# A minibinder against an Eikenella transposase

The target is a transposase from Eikenella, or possibly one domain of it. The site is a helical surface, which a 67-residue minibinder meets with two helices.

Target sequence: MIDSDKELIHNQKLLQTISGVGKTTAAWLLSVLVDIDKFENSKKLISYLGLSPVIKDSGTSVRQAKISKMGDKKVRKALYYPARAACLRSKLWRPWFEQKIKQGKHPKQVYILMMCKIVKYAYAVIKTGQPFDENRHKPA

Starting binder: DDRDEREERIFKFLQRIFRELKKEYRKLGRKDNDFRGEYLKAMIDQFKEIFEEFEKRREKRRRERRR

Folding the sequences together gives this model.
Amino acid sequence: MIDSDKELIHNQKLLQTISGVGKTTAAWLLSVLVDIDKFENSKKLISYLGLSPVIKDSGTSVRQAKISKMGDKKVRKALYYPARAACLRSKLWRPWFEQKIKQGKHPKQVYILMMCKIVKYAYAVIKTGQPFDENRHKPA
Amino acid sequence: DDRDEREERIFKFLQRIFRELKKEYRKLGRKDNDFRGEYLKAMIDQFKEIFEEFEKRREKRRRERRR
Repeated sequence: MIDSDKELIHNQKLLQTISGVGKTTAAWLLSVLVDIDKFENSKKLISYLGLSPVIKDSGTSVRQAKISKMGDKKVRKALYYPARAACLRSKLWRPWFEQKIKQGKHPKQVYILMMCKIVKYAYAVIKTGQPFDENRHKPA
Repeated sequence: DDRDEREERIFKFLQRIFRELKKEYRKLGRKDNDFRGEYLKAMIDQFKEIFEEFEKRREKRRRERRR
């Protein structure tokens, strides 16, 4: 009750430690992560948000990407700028982005990959309570 | 219930961020056509949709309490 704003501000600051994630994107991510406990791992969350275009884990019907509360289009619209900013301006991600372009990927394809990374790291920092660690998450 | 209270807290928090976002967008003016302006506009639109959905749920709860 009374601790609500302090907790949200703390979590917003945790999310902001992720390269490319600013104050507003962090707030949006909090709205997505309010029910984080229903997701066993970040891969399930990414699938739920419709960011993994081809995941058929068991050969059953493609599950539920279209059933996400936020919708694929809304999620990509919200993450487009932070993903692009991370790719173009982050010292951590720019070399990774340039390598993907060199491999023949279009920038929009790489931005979608970066959206997945942002969601993965958002899940991790909220679950662990630890800030994003650039040295642990260096691109290979 | 506890879920309704979490939603109210998130909603009030997002409203505060939204007010700041609108002020920042207004300061950019029409002549700043950089992607920061595109970002702020996209986030404004996203928050408006979130608030509309939240208001629908809020009205549903009020009706249920009056019954």

Every structure and binding outcome here comes from computation, not from experiment. Mutations always refer to the binder, and each trial is compared with the running best, initially the starting binder.

## Contacts around the target's Leu8, Thr24 and Lys74

Trial 1. What does Ile10Val + Leu21His do in helix 1?

Prediction: A loss, with no reliable bound pose. Ile10 originally packs against the target's Leu8 and Ser31, and Leu21 against its Thr24. Shortening one side chain and making the other polar may weaken both contacts, but their effects cannot be separated.

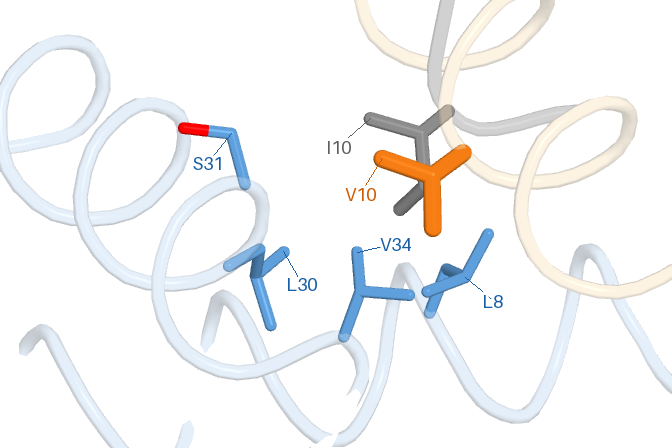
Ile10Val near the target's Leu8 and Ser31, with the old side chain gray, the new one orange and target residues blue. Dashes in these pictures mark polar contacts in a single prediction; the description keeps to bonds found in a majority of the models.

Trial 2. How does Gln46Asp + Glu49Asp fare in helix 2?

Prediction: The pair is predicted to be severely damaging, and the pose becomes uncertain. Gln46 hydrogen-bonds to the backbone of the target's Lys74 and touches its Ala78, while Glu49 forms a salt bridge with that lysine. The shorter aspartates may fall short, and a charge at 46 may be costly to bury.

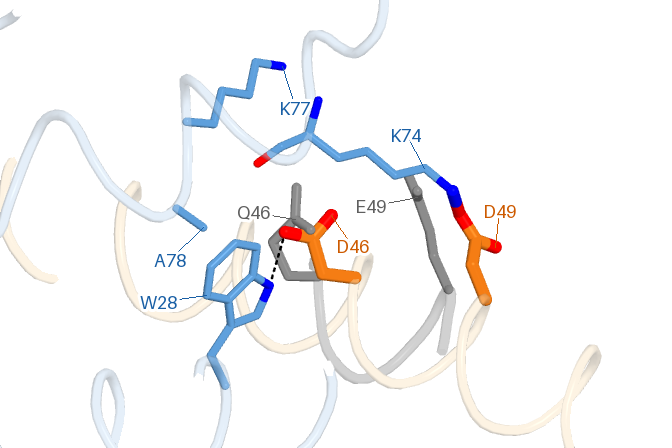
Gln46Asp + Glu49Asp near the target's Trp28, Lys74 and Ala78.

Trial 3. What follows from Arg6Ser + Ile10Ser?

Prediction: This variant is expected to be a weaker binder, with no dependable pose. Arg6 only grazes the target's Val34 and Asp35, so losing Ile10's nonpolar packing is the likelier cause, though unproven.

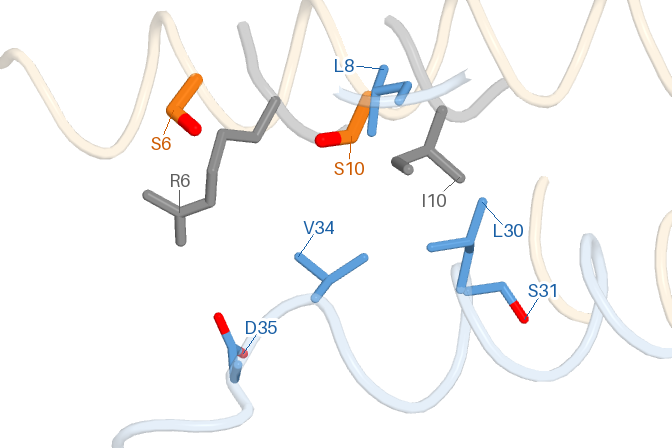
Arg6Ser + Ile10Ser near the target's Leu8, Ser31, Val34 and Asp35.

Trial 4. What is the effect of Tyr39Val?

Prediction: It is predicted to destabilize the complex, leaving the pose unresolved. Tyr39 hydrogen-bonds to the side chain and backbone of the target's Thr25 and lies against its Tyr81 and Pro82. Valine probably cannot span that space.

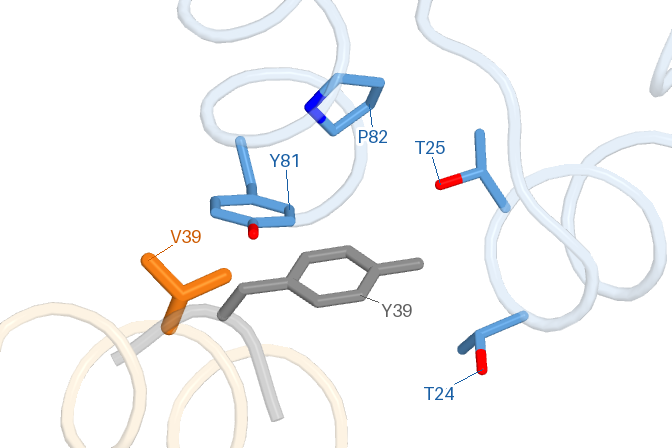
Tyr39Val near the target's Thr25, Tyr81 and Pro82.

Trial 5. How does Leu21Val compare?

Prediction: It is predicted to be tolerated, with little change. Valine still touches the target's Thr24, suggesting that a smaller nonpolar group suffices. The starting binder remains the running best.

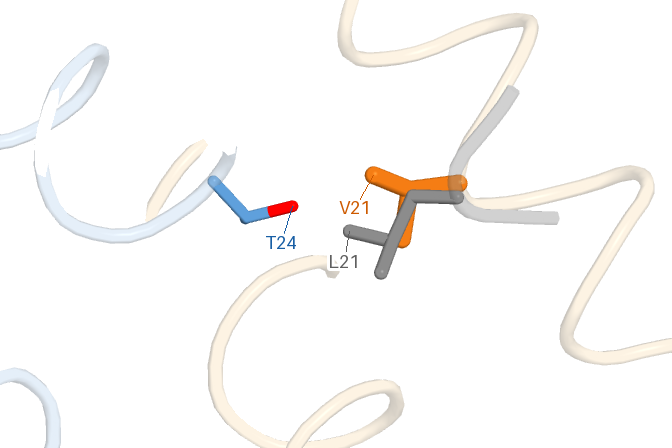
Leu21Val beside the target's Thr24.

## The face of helix 2

Trial 6. What does Gln46Leu do?

Prediction: A gain, making this the running best. Leucine gives up glutamine's hydrogen bond to the target's Lys74 backbone, but still packs against Lys74 and Ala78 and adds Trp28 and Val75. This largely nonpolar pocket seems to suit a hydrocarbon side chain, which also fits the aspartate result in trial 2.

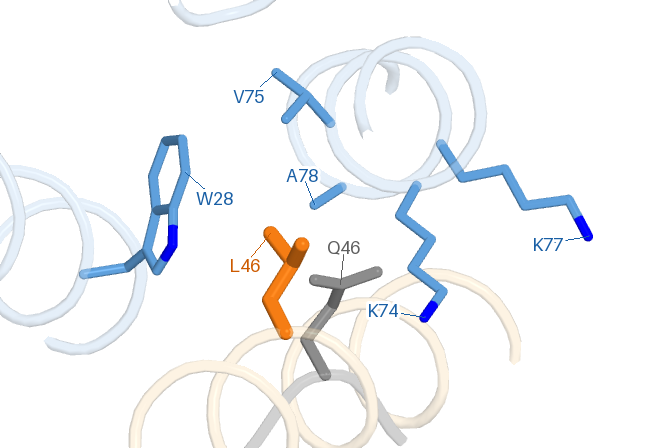
Gln46Leu among the target's Trp28, Lys74, Val75 and Ala78.

Trial 7. What happens with Glu38Asn?

Prediction: It is predicted to be neutral and is not kept. Neither side chain makes lasting contact with the target, so removing the charge probably matters little.

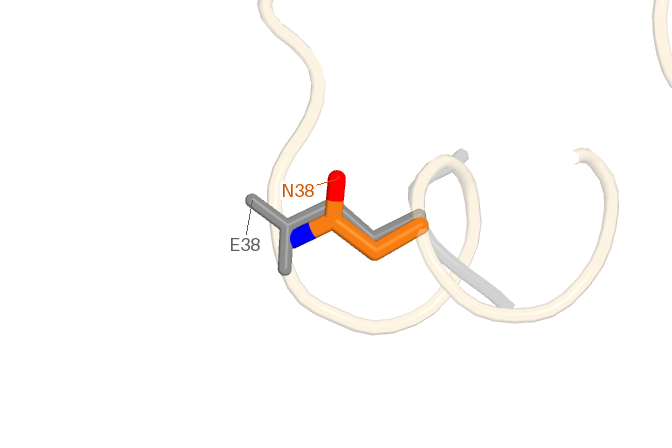
Glu38Asn, with no target residue close enough to draw.

Trial 8. How does Ile50Arg fare?

Prediction: It is predicted to improve binding and joins Leu46 in the running best. Isoleucine packs against the target's Trp28 and Ser31. Arginine keeps both, reaches Val32, and hydrogen-bonds to Ser31's side chain and backbone. Its long stem and polar tip plausibly suit this mixed surface.

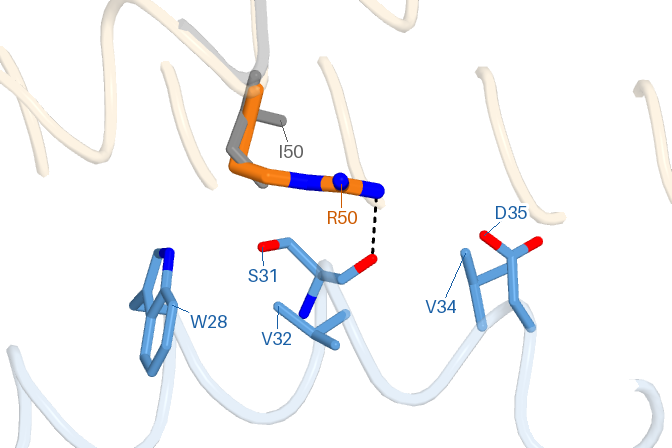
Ile50Arg near the target's Trp28, Ser31 and Val32.

Trial 9. What does Phe47Leu change?

Prediction: It is predicted to impair binding. Phenylalanine touches the target's Thr24 and Trp28, whereas leucine reaches only Trp28. The binder's Arg50 also trades some contacts for a salt bridge with the target's Asp35. The ring's breadth appears useful here.

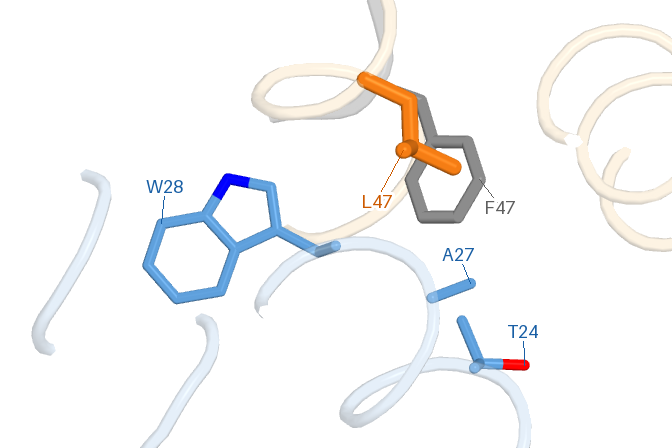
Phe47Leu near the target's Thr24, Ala27 and Trp28.

Trial 10. What is expected of Phe54Pro?

Prediction: A large loss. Phe54 rests on the target's Ser31 and Val34, while proline makes no persistent contact. Proline also lacks the backbone NH that a helix needs, so distortion may add to the cost.

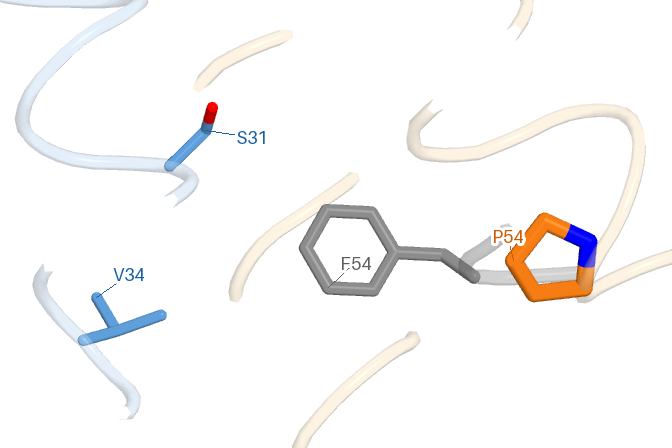
Phe54Pro near the target's Ser31 and Val34.

## The edges near the target's Tyr81 and Asp35

Trial 11. How does Phe35Leu + Arg36Tyr perform?

Prediction: The pair is predicted to be advantageous, and both mutations enter the running best. Leu35 keeps phenylalanine's contacts with the target's Tyr81 and Arg84 and adds Tyr80. Tyr36 packs against the target's Tyr81, where arginine had no stable contact. Fuller coverage of this aromatic patch may explain the gain, but neither mutation is tested alone.

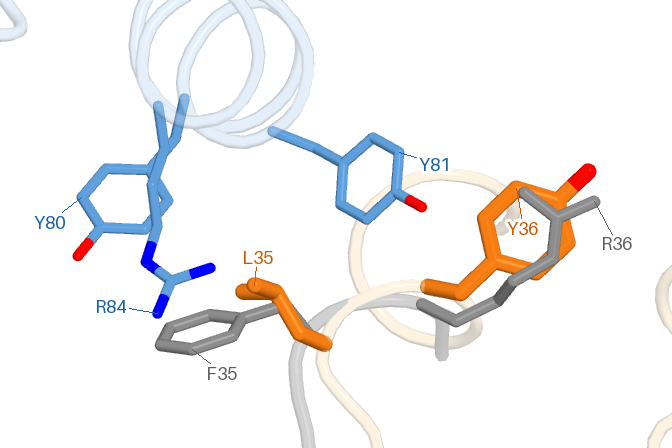
Phe35Leu + Arg36Tyr near the target's Tyr80, Tyr81 and Arg84.

Trial 12. What results from Phe13Leu + Tyr39Phe?

Prediction: Essentially no change, and the pair is not adopted. Leu13 retains the target's Leu8 and Gln12 and adds Ala27. Phe39 loses the hydrogen bonds to the target's Thr25, but keeps Tyr81 and Pro82 and adds Thr24. Together with trial 4, this suggests that the ring matters more than the hydroxyl, although Leu13 could mask a cost.

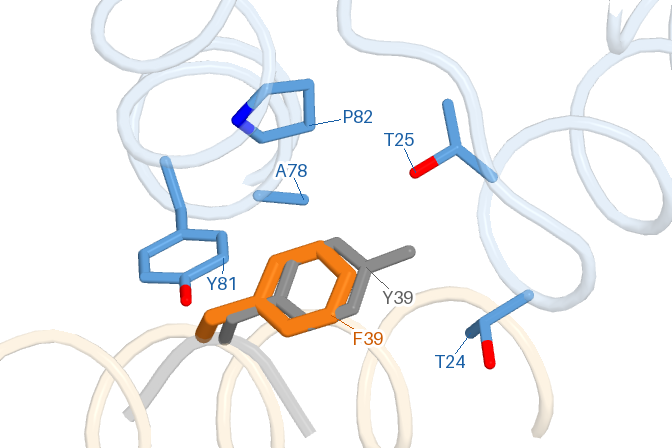
Tyr39Phe near the target's Thr24, Thr25, Tyr81 and Pro82.

Trial 13. What does Tyr36Ser + Arg57Gln do?

Prediction: It is predicted to destabilize the complex greatly. Serine only brushes the target's Tyr81. Glutamine loses Arg57's salt bridge with the target's Asp35, though it also removes a positive charge near the target's Lys38. Either lost contact, or both, could be responsible.

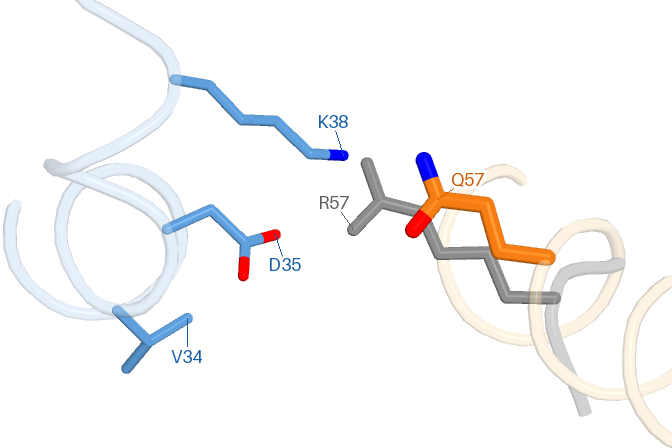
Arg57Gln near the target's Val34, Asp35 and Lys38.

## Helix 1, its neighbors and the loop

Trial 14. How does Leu14Val + Arg50Gln compare?

Prediction: A loss. Valine keeps the target's Ser31 but loses its Ala27. Gln50 reproduces arginine's packing on the target's Ser31 and Val32 and its backbone hydrogen bond. The contacts point toward position 14, but removing arginine's charge may contribute.

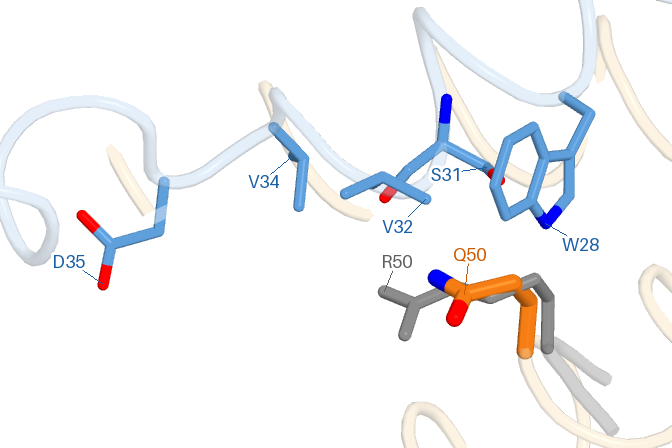
Arg50Gln near the target's Ser31, Val32 and Asp35.

Trial 15. What is the effect of Leu21Phe?

Prediction: This is expected to be a weaker binder. Both side chains touch the target's Thr24, so that contact alone does not explain it. The binder's Phe47 loses Thr24, hinting that the ring crowds a spot where leucine and valine fit.

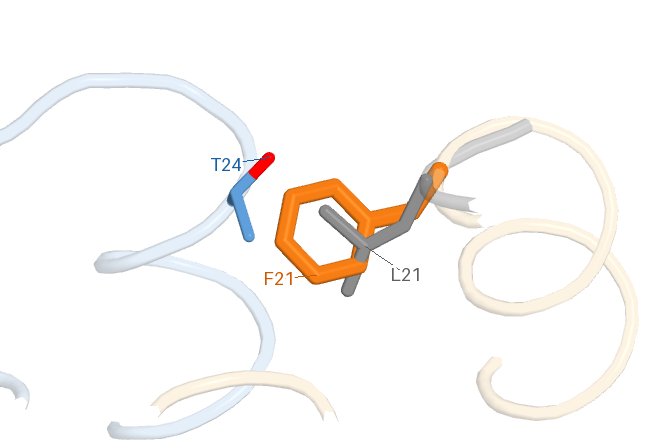
Leu21Phe beside the target's Thr24.

Trial 16. What follows from Ile10Arg + Phe13Val?

Prediction: The pair is predicted to impair binding sharply. Ile10 touches the target's Leu8, Ser31 and Val34, but arginine retains only Val34. Val13 keeps the target's Leu8 and exchanges Gln12 for Asp5. Charge and reduced bulk probably disrupt helix 1's packing, in unknown shares.

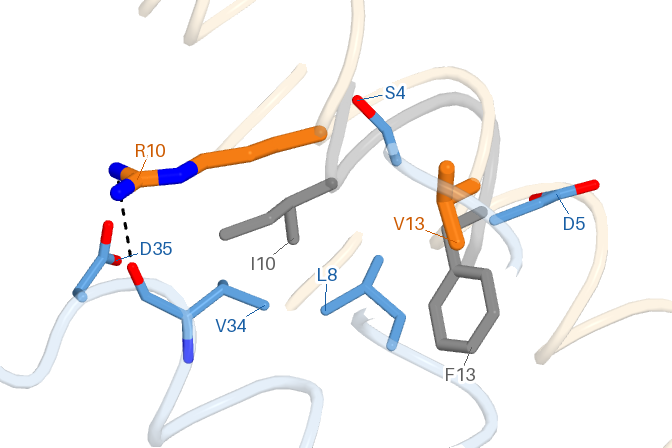
Ile10Arg + Phe13Val near the target's Asp5, Leu8 and Val34, with the old binder laid onto the new pose.

Trial 17. What happens with Arg30Asp in the loop?

Prediction: The charge reversal is predicted to be tolerated, with no clear effect, and is not carried forward. Neither residue engages the target consistently.

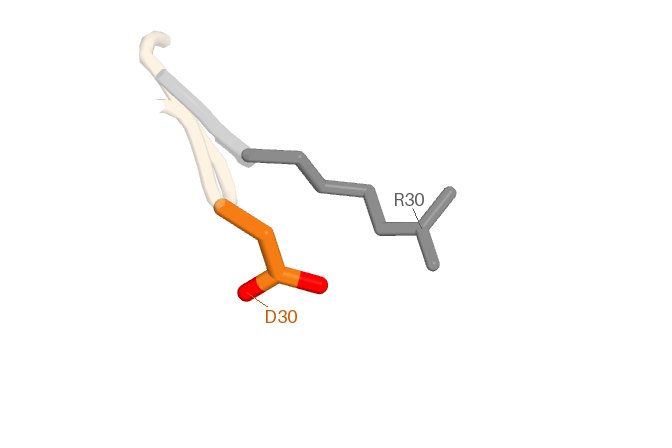
Arg30Asp, with no target residue within drawing range.

## The whole interface

The overall best is the design from trial 11, carrying Phe35Leu + Arg36Tyr + Gln46Leu + Ile50Arg. It is expected to be a much stronger binder than the start, and its interface is modelled with confidence.

Final binder: DDRDEREERIFKFLQRIFRELKKEYRKLGRKDNDLYGEYLKAMIDLFKERFEEFEKRREKRRRERRR

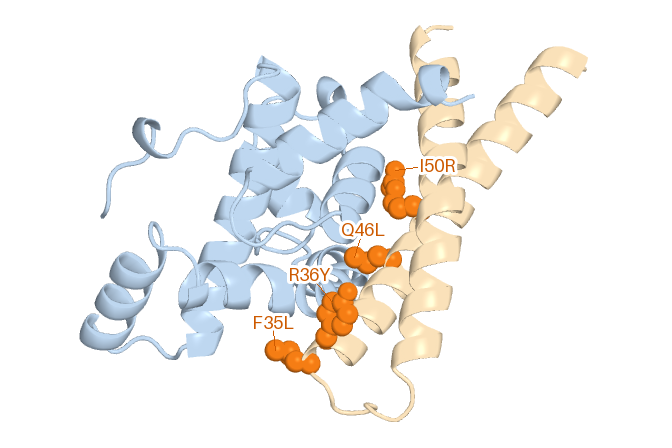
The final complex, with the target pale blue, the binder pale orange and the changed side chains as orange spheres.

The predictions favor a nonpolar center on helix 2: leucine at 46 in the pocket beside the target's Trp28, phenylalanine at 47, and an aromatic ring at 39. Leu35 and Tyr36 together cover the target's Tyr81 patch. Toward the other end, they favor a long hydrogen-bonding side chain at 50, with arginine the best supported, and keeping Phe54 and the Arg57 salt bridge to the target's Asp35.

On helix 1, they favor Ile10, Leu14 and phenylalanine or leucine at 13, although this evidence comes from paired mutations, along with a modest aliphatic side chain at 21. Binder positions 30 and 38 appear permissive. The changes to avoid are proline at 54, a bulky ring at 21, smaller aliphatic side chains at 39 or 47, and probably polar or charged residues at 10 and aspartate at 46.